Q: What surface of the target does this binder cover?

A: It covers a stretch of beta strands and neighbouring loops, where an exposed proline and leucine lie near positively charged side chains. The target is a bacterial protein listed under the sugar name dTDP-3-amino-3,4,6-trideoxy-alpha-D-glucopyranose.

Q: The target sequence is: MHKPHTQVSAPSPWIQRWSHLIPSGTSVLDVACGSGRHLEWFARLGCKVTGVDRDLSGARQLVPLARLIEADIENGPWPLARDGASEPEMFDAVVVTNYLWRPLMGTLLASLAPGGVLLYETFAAGNETVGRPARPDFLLKNGELLDMCKDLHIVAYENGFVDQPDRFVQRIAALRNFTPSAHSDAPARYAL

The starting minibinder, 88 residues long, is: MLLEEKKVSDKITLRLVDMGDFYVVAVSLKADNGIENPNFFLAKDGKVESNEAILASYGLQDAPVDPDTYAKYKELAQKFFDEVRARA

Where do the outcomes come from?

A: Both the structures and the changes in binding are computed, not measured.

Q: The first step is p.Gly59Asp. The binder's loop residue Gly59 grazes the target's Gly46, Cys47 and Lys48. Does the variant lose or gain affinity?

A: It is predicted to lose affinity, so the start remains the working design. No reliable bound arrangement emerges, although an acid might seem a natural partner for the target's Lys48.

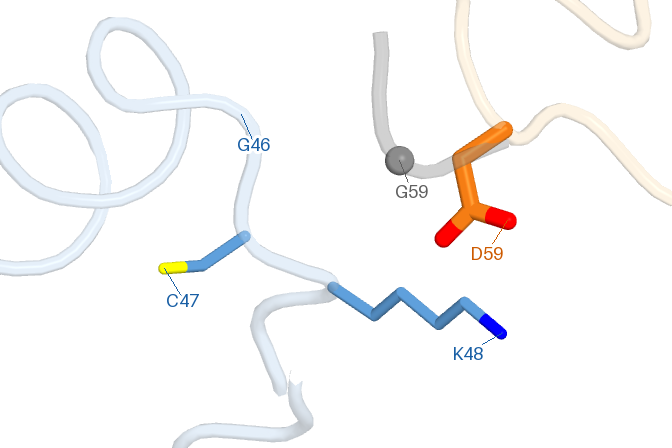
The p.Gly59Asp site, with the old residue gray, the new one orange, and target Gly46, Cys47 and Lys48 blue. In every panel, a dashed line is a polar contact in that particular model; the text counts only contacts that most of the models share.

Q: Does p.Gly59Asn, at the same glycine, make a poorer binder?

A: No, an equivalent one in the model, so glycine stays. Asparagine hydrogen bonds to the backbone of target Gly46 and rests against Lys48, without a clear benefit.

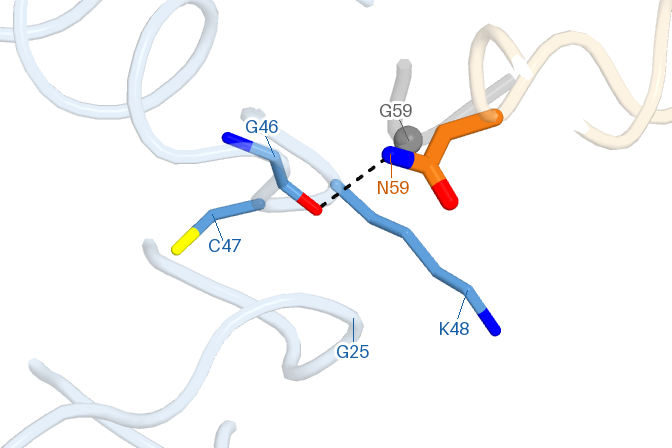
The p.Gly59Asn site beside target Gly25, Gly46, Cys47 and Lys48.

Q: Next is p.Ala56Gln/p.Ser57Gly/p.Tyr58Leu, in the binder's first helix. All three old residues brush target Gly46, and the tyrosine also skims Ala43 and Cys47. Does this outperform the working design?

A: No, they are predicted to perform alike, and the set is left behind. Gln56 makes no lasting contact and the other two only faint ones, suggesting that this stretch is peripheral.

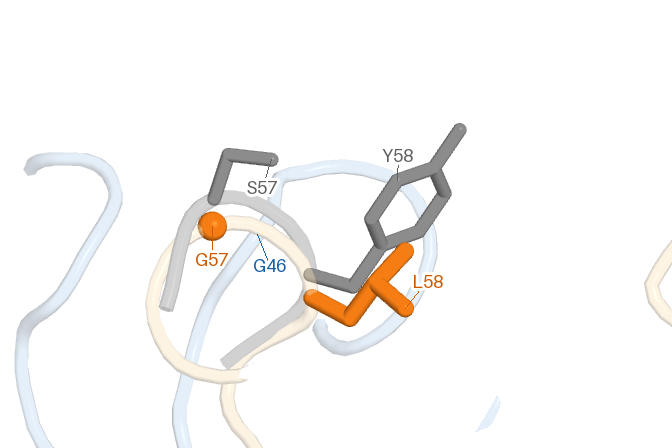
The p.Tyr58Leu and p.Ser57Gly sites near target Gly46.

Q: Does binding get worse or better with p.Ser57Leu alone, replacing that serine near target Gly46?

A: Most likely neither, by the prediction, so serine stays. Leucine still only grazes that glycine and apparently finds nothing to bury itself against.

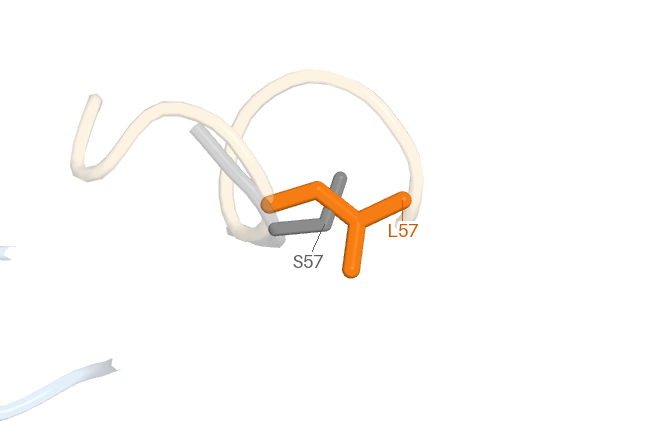
The p.Ser57Leu site, with no target residue close enough to draw.

Q: I'm tempted to skip p.Gly59Trp, back at the glycine bordering target Gly46 through Lys48. Would I miss a better binder?

A: No, drop it; predicted binding declines. The model cannot place the binder confidently, perhaps because the rigid indole ring is too bulky here.

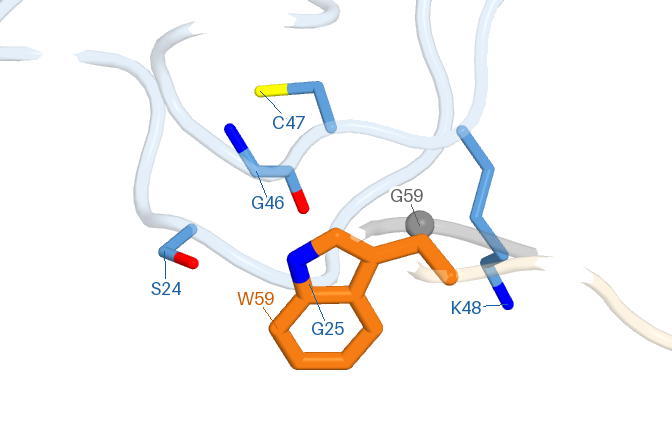
The p.Gly59Trp site among target Ser24, Gly25, Gly46, Cys47 and Lys48.

Q: The binder's loop residue Leu60 rests on target Leu65. Does p.Leu60Ile lose or gain affinity?

A: It loses predicted affinity and is discarded. The docking becomes uncertain. Isoleucine is similarly hydrophobic but branches closer to the backbone, so shape probably matters.

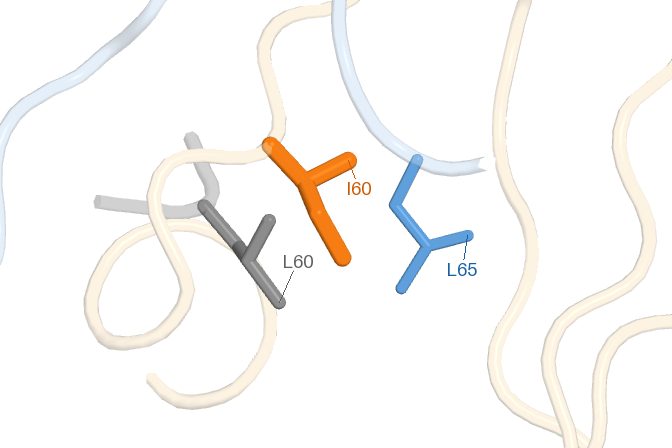
The p.Leu60Ile site next to target Leu65.

Q: Leu2, on the binder's first strand, lies against target Pro64. Is p.Leu2Asp a poorer binder?

A: Yes, it is computed to be poorer, so leucine stays. No convincing complex forms in the model. A short, charged side chain may be a bad neighbour for the nonpolar proline ring.

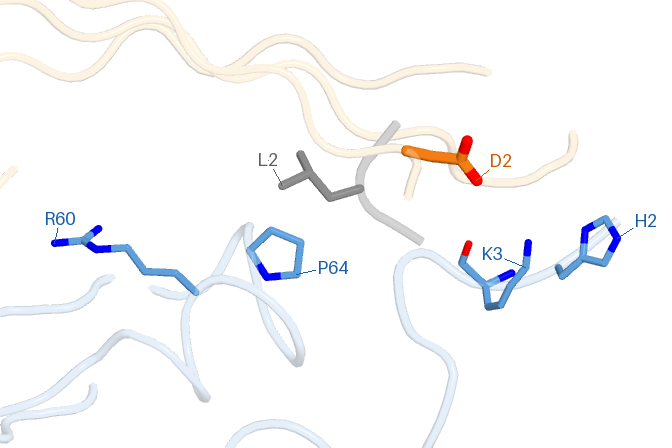
The p.Leu2Asp site with target His2, Lys3, Arg60 and Pro64.

Q: Val24, on the binder's third strand, contacts target Leu65. Does p.Val24Tyr outperform the working design?

A: No, it is expected to underperform and is set aside. Its placement is unreliable; plausibly the large ring crowds the binder's hydrophobic cluster around that leucine.

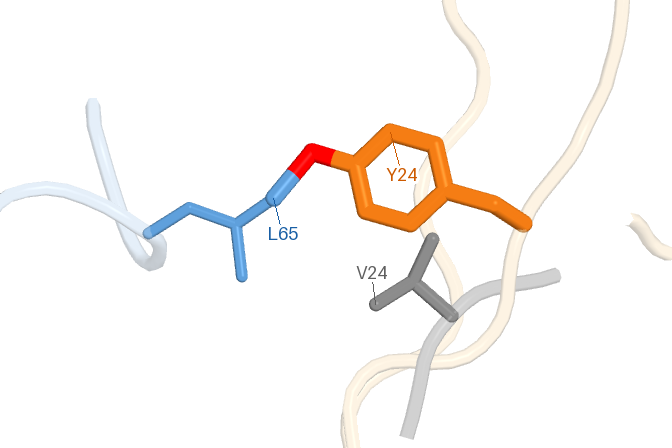
The p.Val24Tyr site beside target Leu65.

Q: Is binding worse or better with p.Gly59Glu, again at the glycine skimming target Gly46 through Lys48?

A: Worse, the model suggests, so glycine remains. There is no dependable bound structure. Both acids fare badly where asparagine is tolerated, so negative charge may be the problem, perhaps through repulsion from backbone carbonyl oxygens.

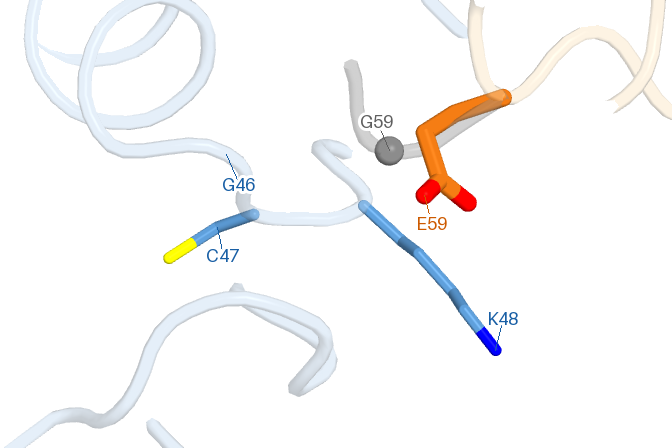
The p.Gly59Glu site facing target Gly46, Cys47 and Lys48.

Q: In the binder, Val17 on strand two contacts target Pro64 and Leu65, Glu36 on strand four brushes target Arg60 and Arg67, and Leu60 meets target Leu65. Would skipping p.Val17Ile/p.Glu36Val/p.Leu60Asp mean missing a better binder?

A: No, skip it; modelled binding falls, and no trustworthy complex remains. Putting a charge against the target's leucine is a plausible cause, but the three effects cannot be separated.

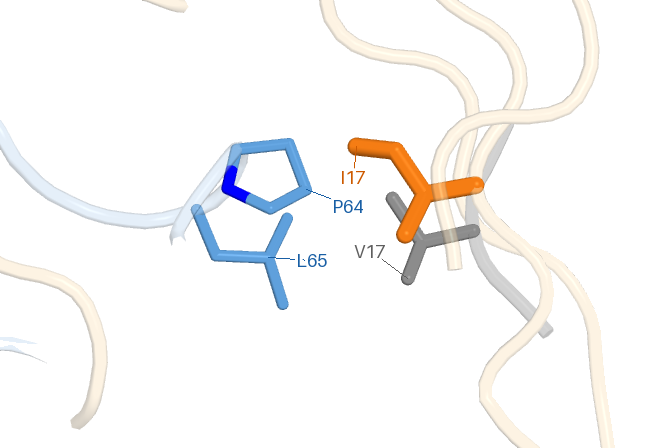
The p.Val17Ile site with target Pro64 and Leu65.

Q: Pro38, on the binder's fourth strand, has no stable target contact. Does p.Pro38Met lose or gain affinity?

A: It gains predicted affinity and becomes the working design. Methionine lies against target Arg67. Its flexible side chain probably supplies missing reach, and removing proline may also suit the strand.

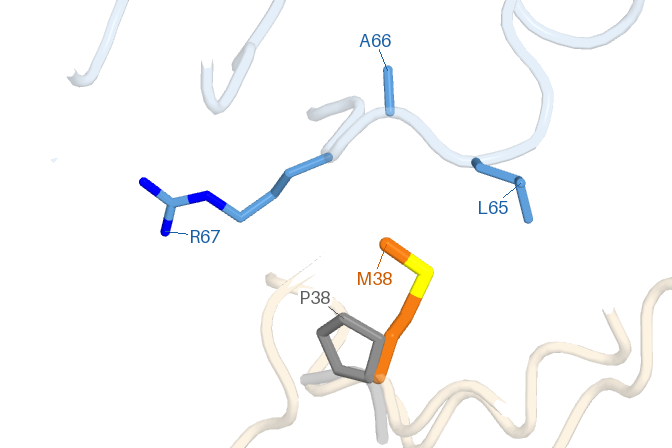
The p.Pro38Met site beside target Leu65, Ala66 and Arg67.

Q: Next is p.Arg15Lys/p.Leu29Met/p.Ile35Ala, on binder strands two, three and four. Arg15 presses against the target's similarly charged Arg60, Leu29 has no regular partner, and Ile35 now just skims target Arg67, Ile69, Pro79 and Leu80. Is this a poorer binder?

A: No, it is predicted to be better, and all three carry forward. Lys15 hydrogen bonds to the backbone of target Pro64, Ala35 settles on target Ile69, and Met29 makes no consistent contact. The binder's Met38 also reaches target Leu65. Less repulsion and a closer strand fit may both help, but no substitution can be credited alone.

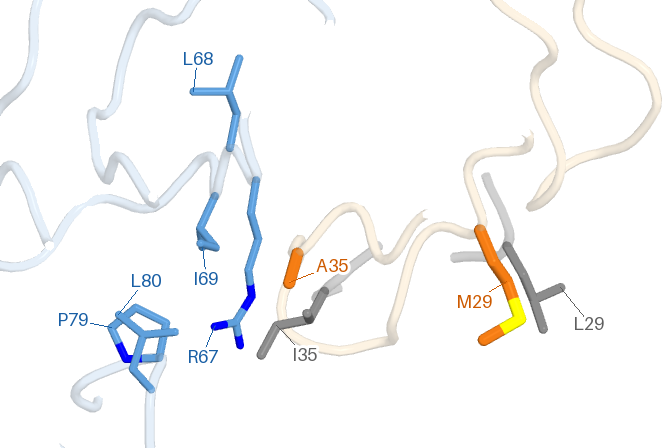
The p.Ile35Ala and p.Leu29Met sites with target Arg67, Leu68, Ile69, Pro79 and Leu80.

Q: The binder's loop residue Asp62 has no persistent target contact. Does p.Asp62Glu outperform the working design?

A: Yes, it does in the model, and it is kept. Glu62 finds no steady partner either, so its own contacts don't explain the gain. Elsewhere, binder Met19 meets target Leu65, and binder Gly34 forms a backbone hydrogen bond with target Glu70. Binder Gln61 trades its hydrogen bond to target Lys48 for one to the Val49 backbone. The interface may be settling differently.

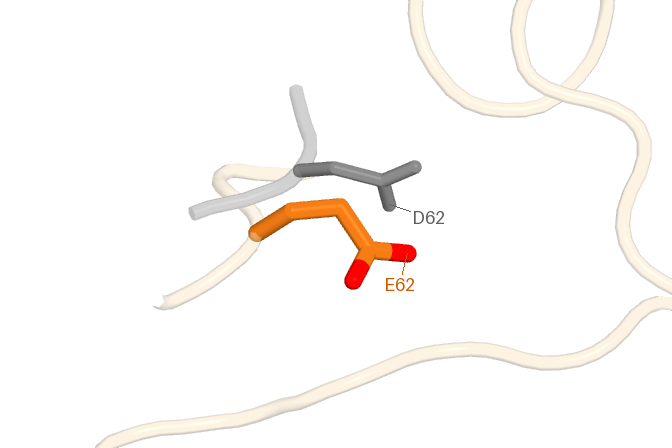
The p.Asp62Glu site, with no target residue within drawing range.

Q: Now p.Gly59Asn returns, with the glycine lightly touching target Cys47 and Lys48. Does binding get worse or better?

A: Better, according to the prediction, and it joins the working design. Asparagine again hydrogen bonds to the backbone of target Gly46, now resting on both Cys47 and Lys48. The gain comes despite binder Glu36 approaching the target's likewise negative Glu70. Since this substitution is neutral in the starting design, the intervening changes may position the loop to use it.

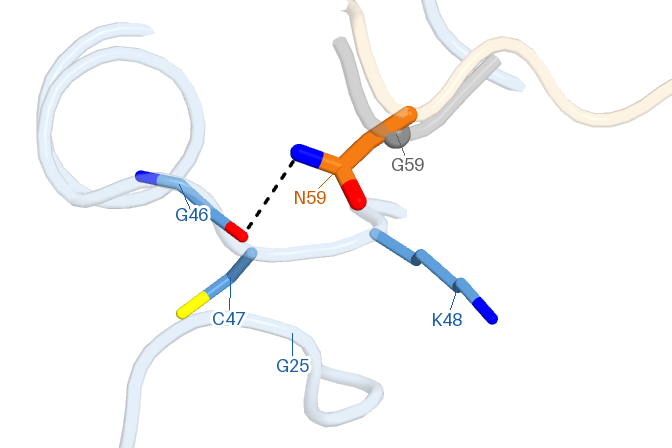
The p.Gly59Asn site with target Gly25, Gly46, Cys47 and Lys48.

Q: I'm inclined to drop p.Met38Leu, which replaces the strand methionine lying on target Leu65. Would that forfeit a better binder?

A: No, computed binding declines, so methionine stays. Leucine only brushes target Pro64, Leu65 and Ala66, and binder Asn59 loses its packing against target Cys47, although the two glutamates separate. The shorter, branched side chain may seat the binder less well.

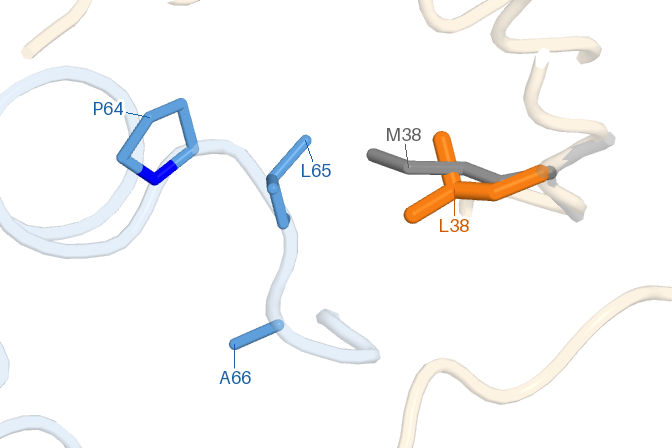
The p.Met38Leu site near target Pro64, Leu65 and Ala66.

Q: Does p.Leu2Lys, replacing the first-strand leucine against target Pro64, lose or gain affinity?

A: Neither is predicted, and leucine is retained. Lysine makes no lasting contact, and binder Glu36 moves away from target Glu70. The leucine's contact thus looks dispensable here, so the earlier aspartate result may reflect that particular side chain or the weaker starting interface.

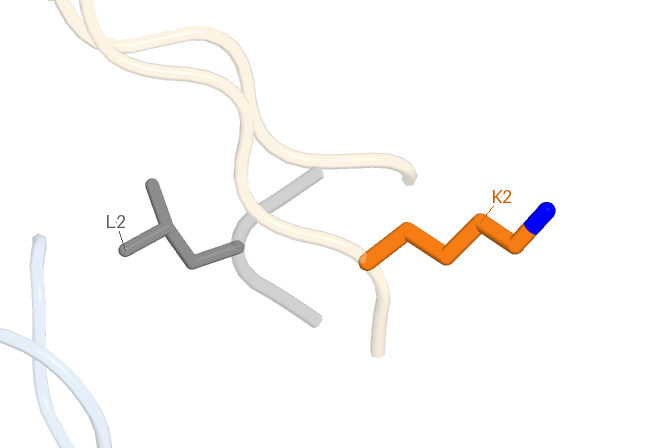
The p.Leu2Lys site, with the old binder laid onto the new pose and no target residue near enough to draw.

Q: The binder's loop residue Asn33 hydrogen bonds to the backbone of target Pro79. On strand four, Ala35 now grazes target Leu68 and Ile69, and Met38 contacts target Leu65. Is p.Asn33Asp/p.Ala35Thr/p.Met38Leu a poorer binder?

A: Yes, far poorer in the prediction, and it is rejected. No credible docking emerges. Leucine at 38 is already unfavourable alone; aspartate's inability to donate a side-chain hydrogen bond and threonine's extra bulk may add to the loss.

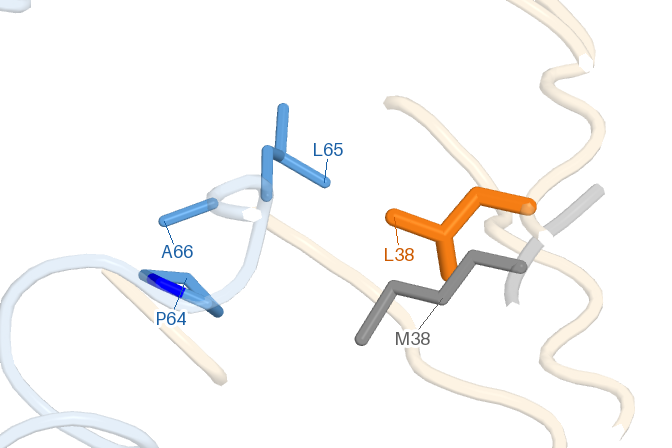
The p.Met38Leu site with target Pro64, Leu65 and Ala66.

Q: The binder's Asn59 bonds to the backbone of target Gly46 and leans on Cys47 and Lys48. Does p.Asn59Lys outperform the working design?

A: No, they are modelled as performing alike, so asparagine stays. Lysine lies along all three residues, perhaps offsetting the missing hydrogen bond. Binder Met38 loses its packing against target Leu65, so that contact alone may not explain methionine's value.

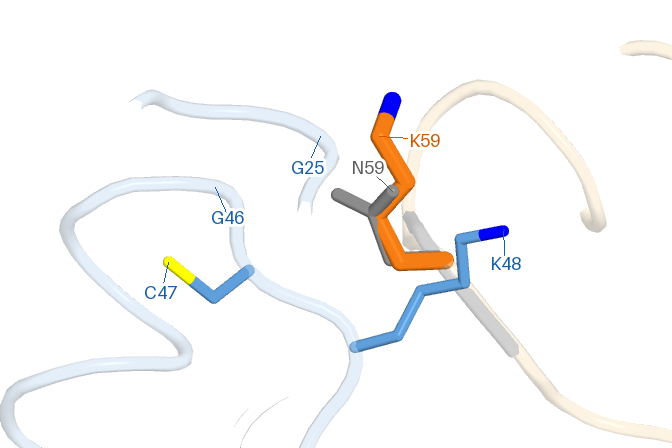
The p.Asn59Lys site beside target Gly25, Gly46, Cys47 and Lys48.

Q: Which design is best overall?

A: The one carrying p.Arg15Lys/p.Leu29Met/p.Ile35Ala/p.Pro38Met/p.Gly59Asn/p.Asp62Glu. It is predicted to bind far better than the start, with a confidently modelled interface.

Its sequence is: MLLEEKKVSDKITLKLVDMGDFYVVAVSMKADNGAENMNFFLAKDGKVESNEAILASYNLQEAPVDPDTYAKYKELAQKFFDEVRARA

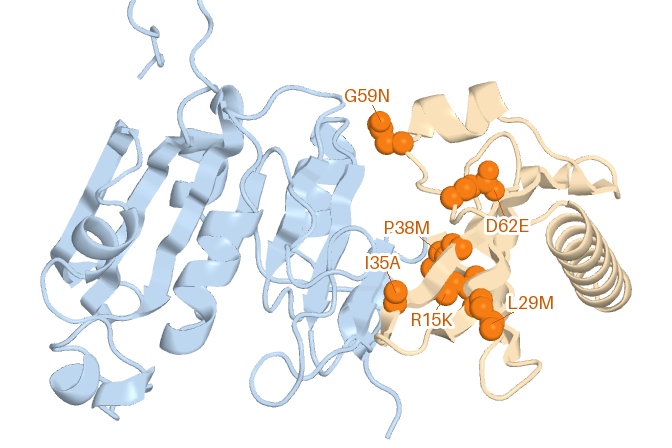
The final complex, with the target pale blue, the binder pale orange, and side chains that differ from the start as orange spheres.

Q: What does this target want from a binder?

A: The predictions favor a hydrophobic cradle for target Leu65, built from binder Val17, Met19, Val24, Met38, Phe40 and Leu60. The adjacent target Pro64 meets binder Leu2 and Val17, and its backbone hydrogen bonds to binder Lys15.

They also favor strand pairing, joining the backbones of binder Gly34 and Glu36 to target Glu70 and Leu68. Salt bridges link binder Lys30 to target Glu70 and binder Glu36 to target Arg60, though each has a like charge nearby. Around the rim, the neutral amides Asn33, Asn59 and Gln61 bond to the target backbone at Pro79, Gly46 and Val49. Lysine serves about as well at binder position 59, and glutamate at 62 seems to help indirectly.

On the binder, the predictions argue against acids or tryptophan at 59, aspartate at 2, tyrosine at 24, and proline at 38. Even conservative swaps in the cradle, leucine at 38 or isoleucine at 60, cost predicted affinity, so its side chains appear to need a matching shape as well as hydrophobicity.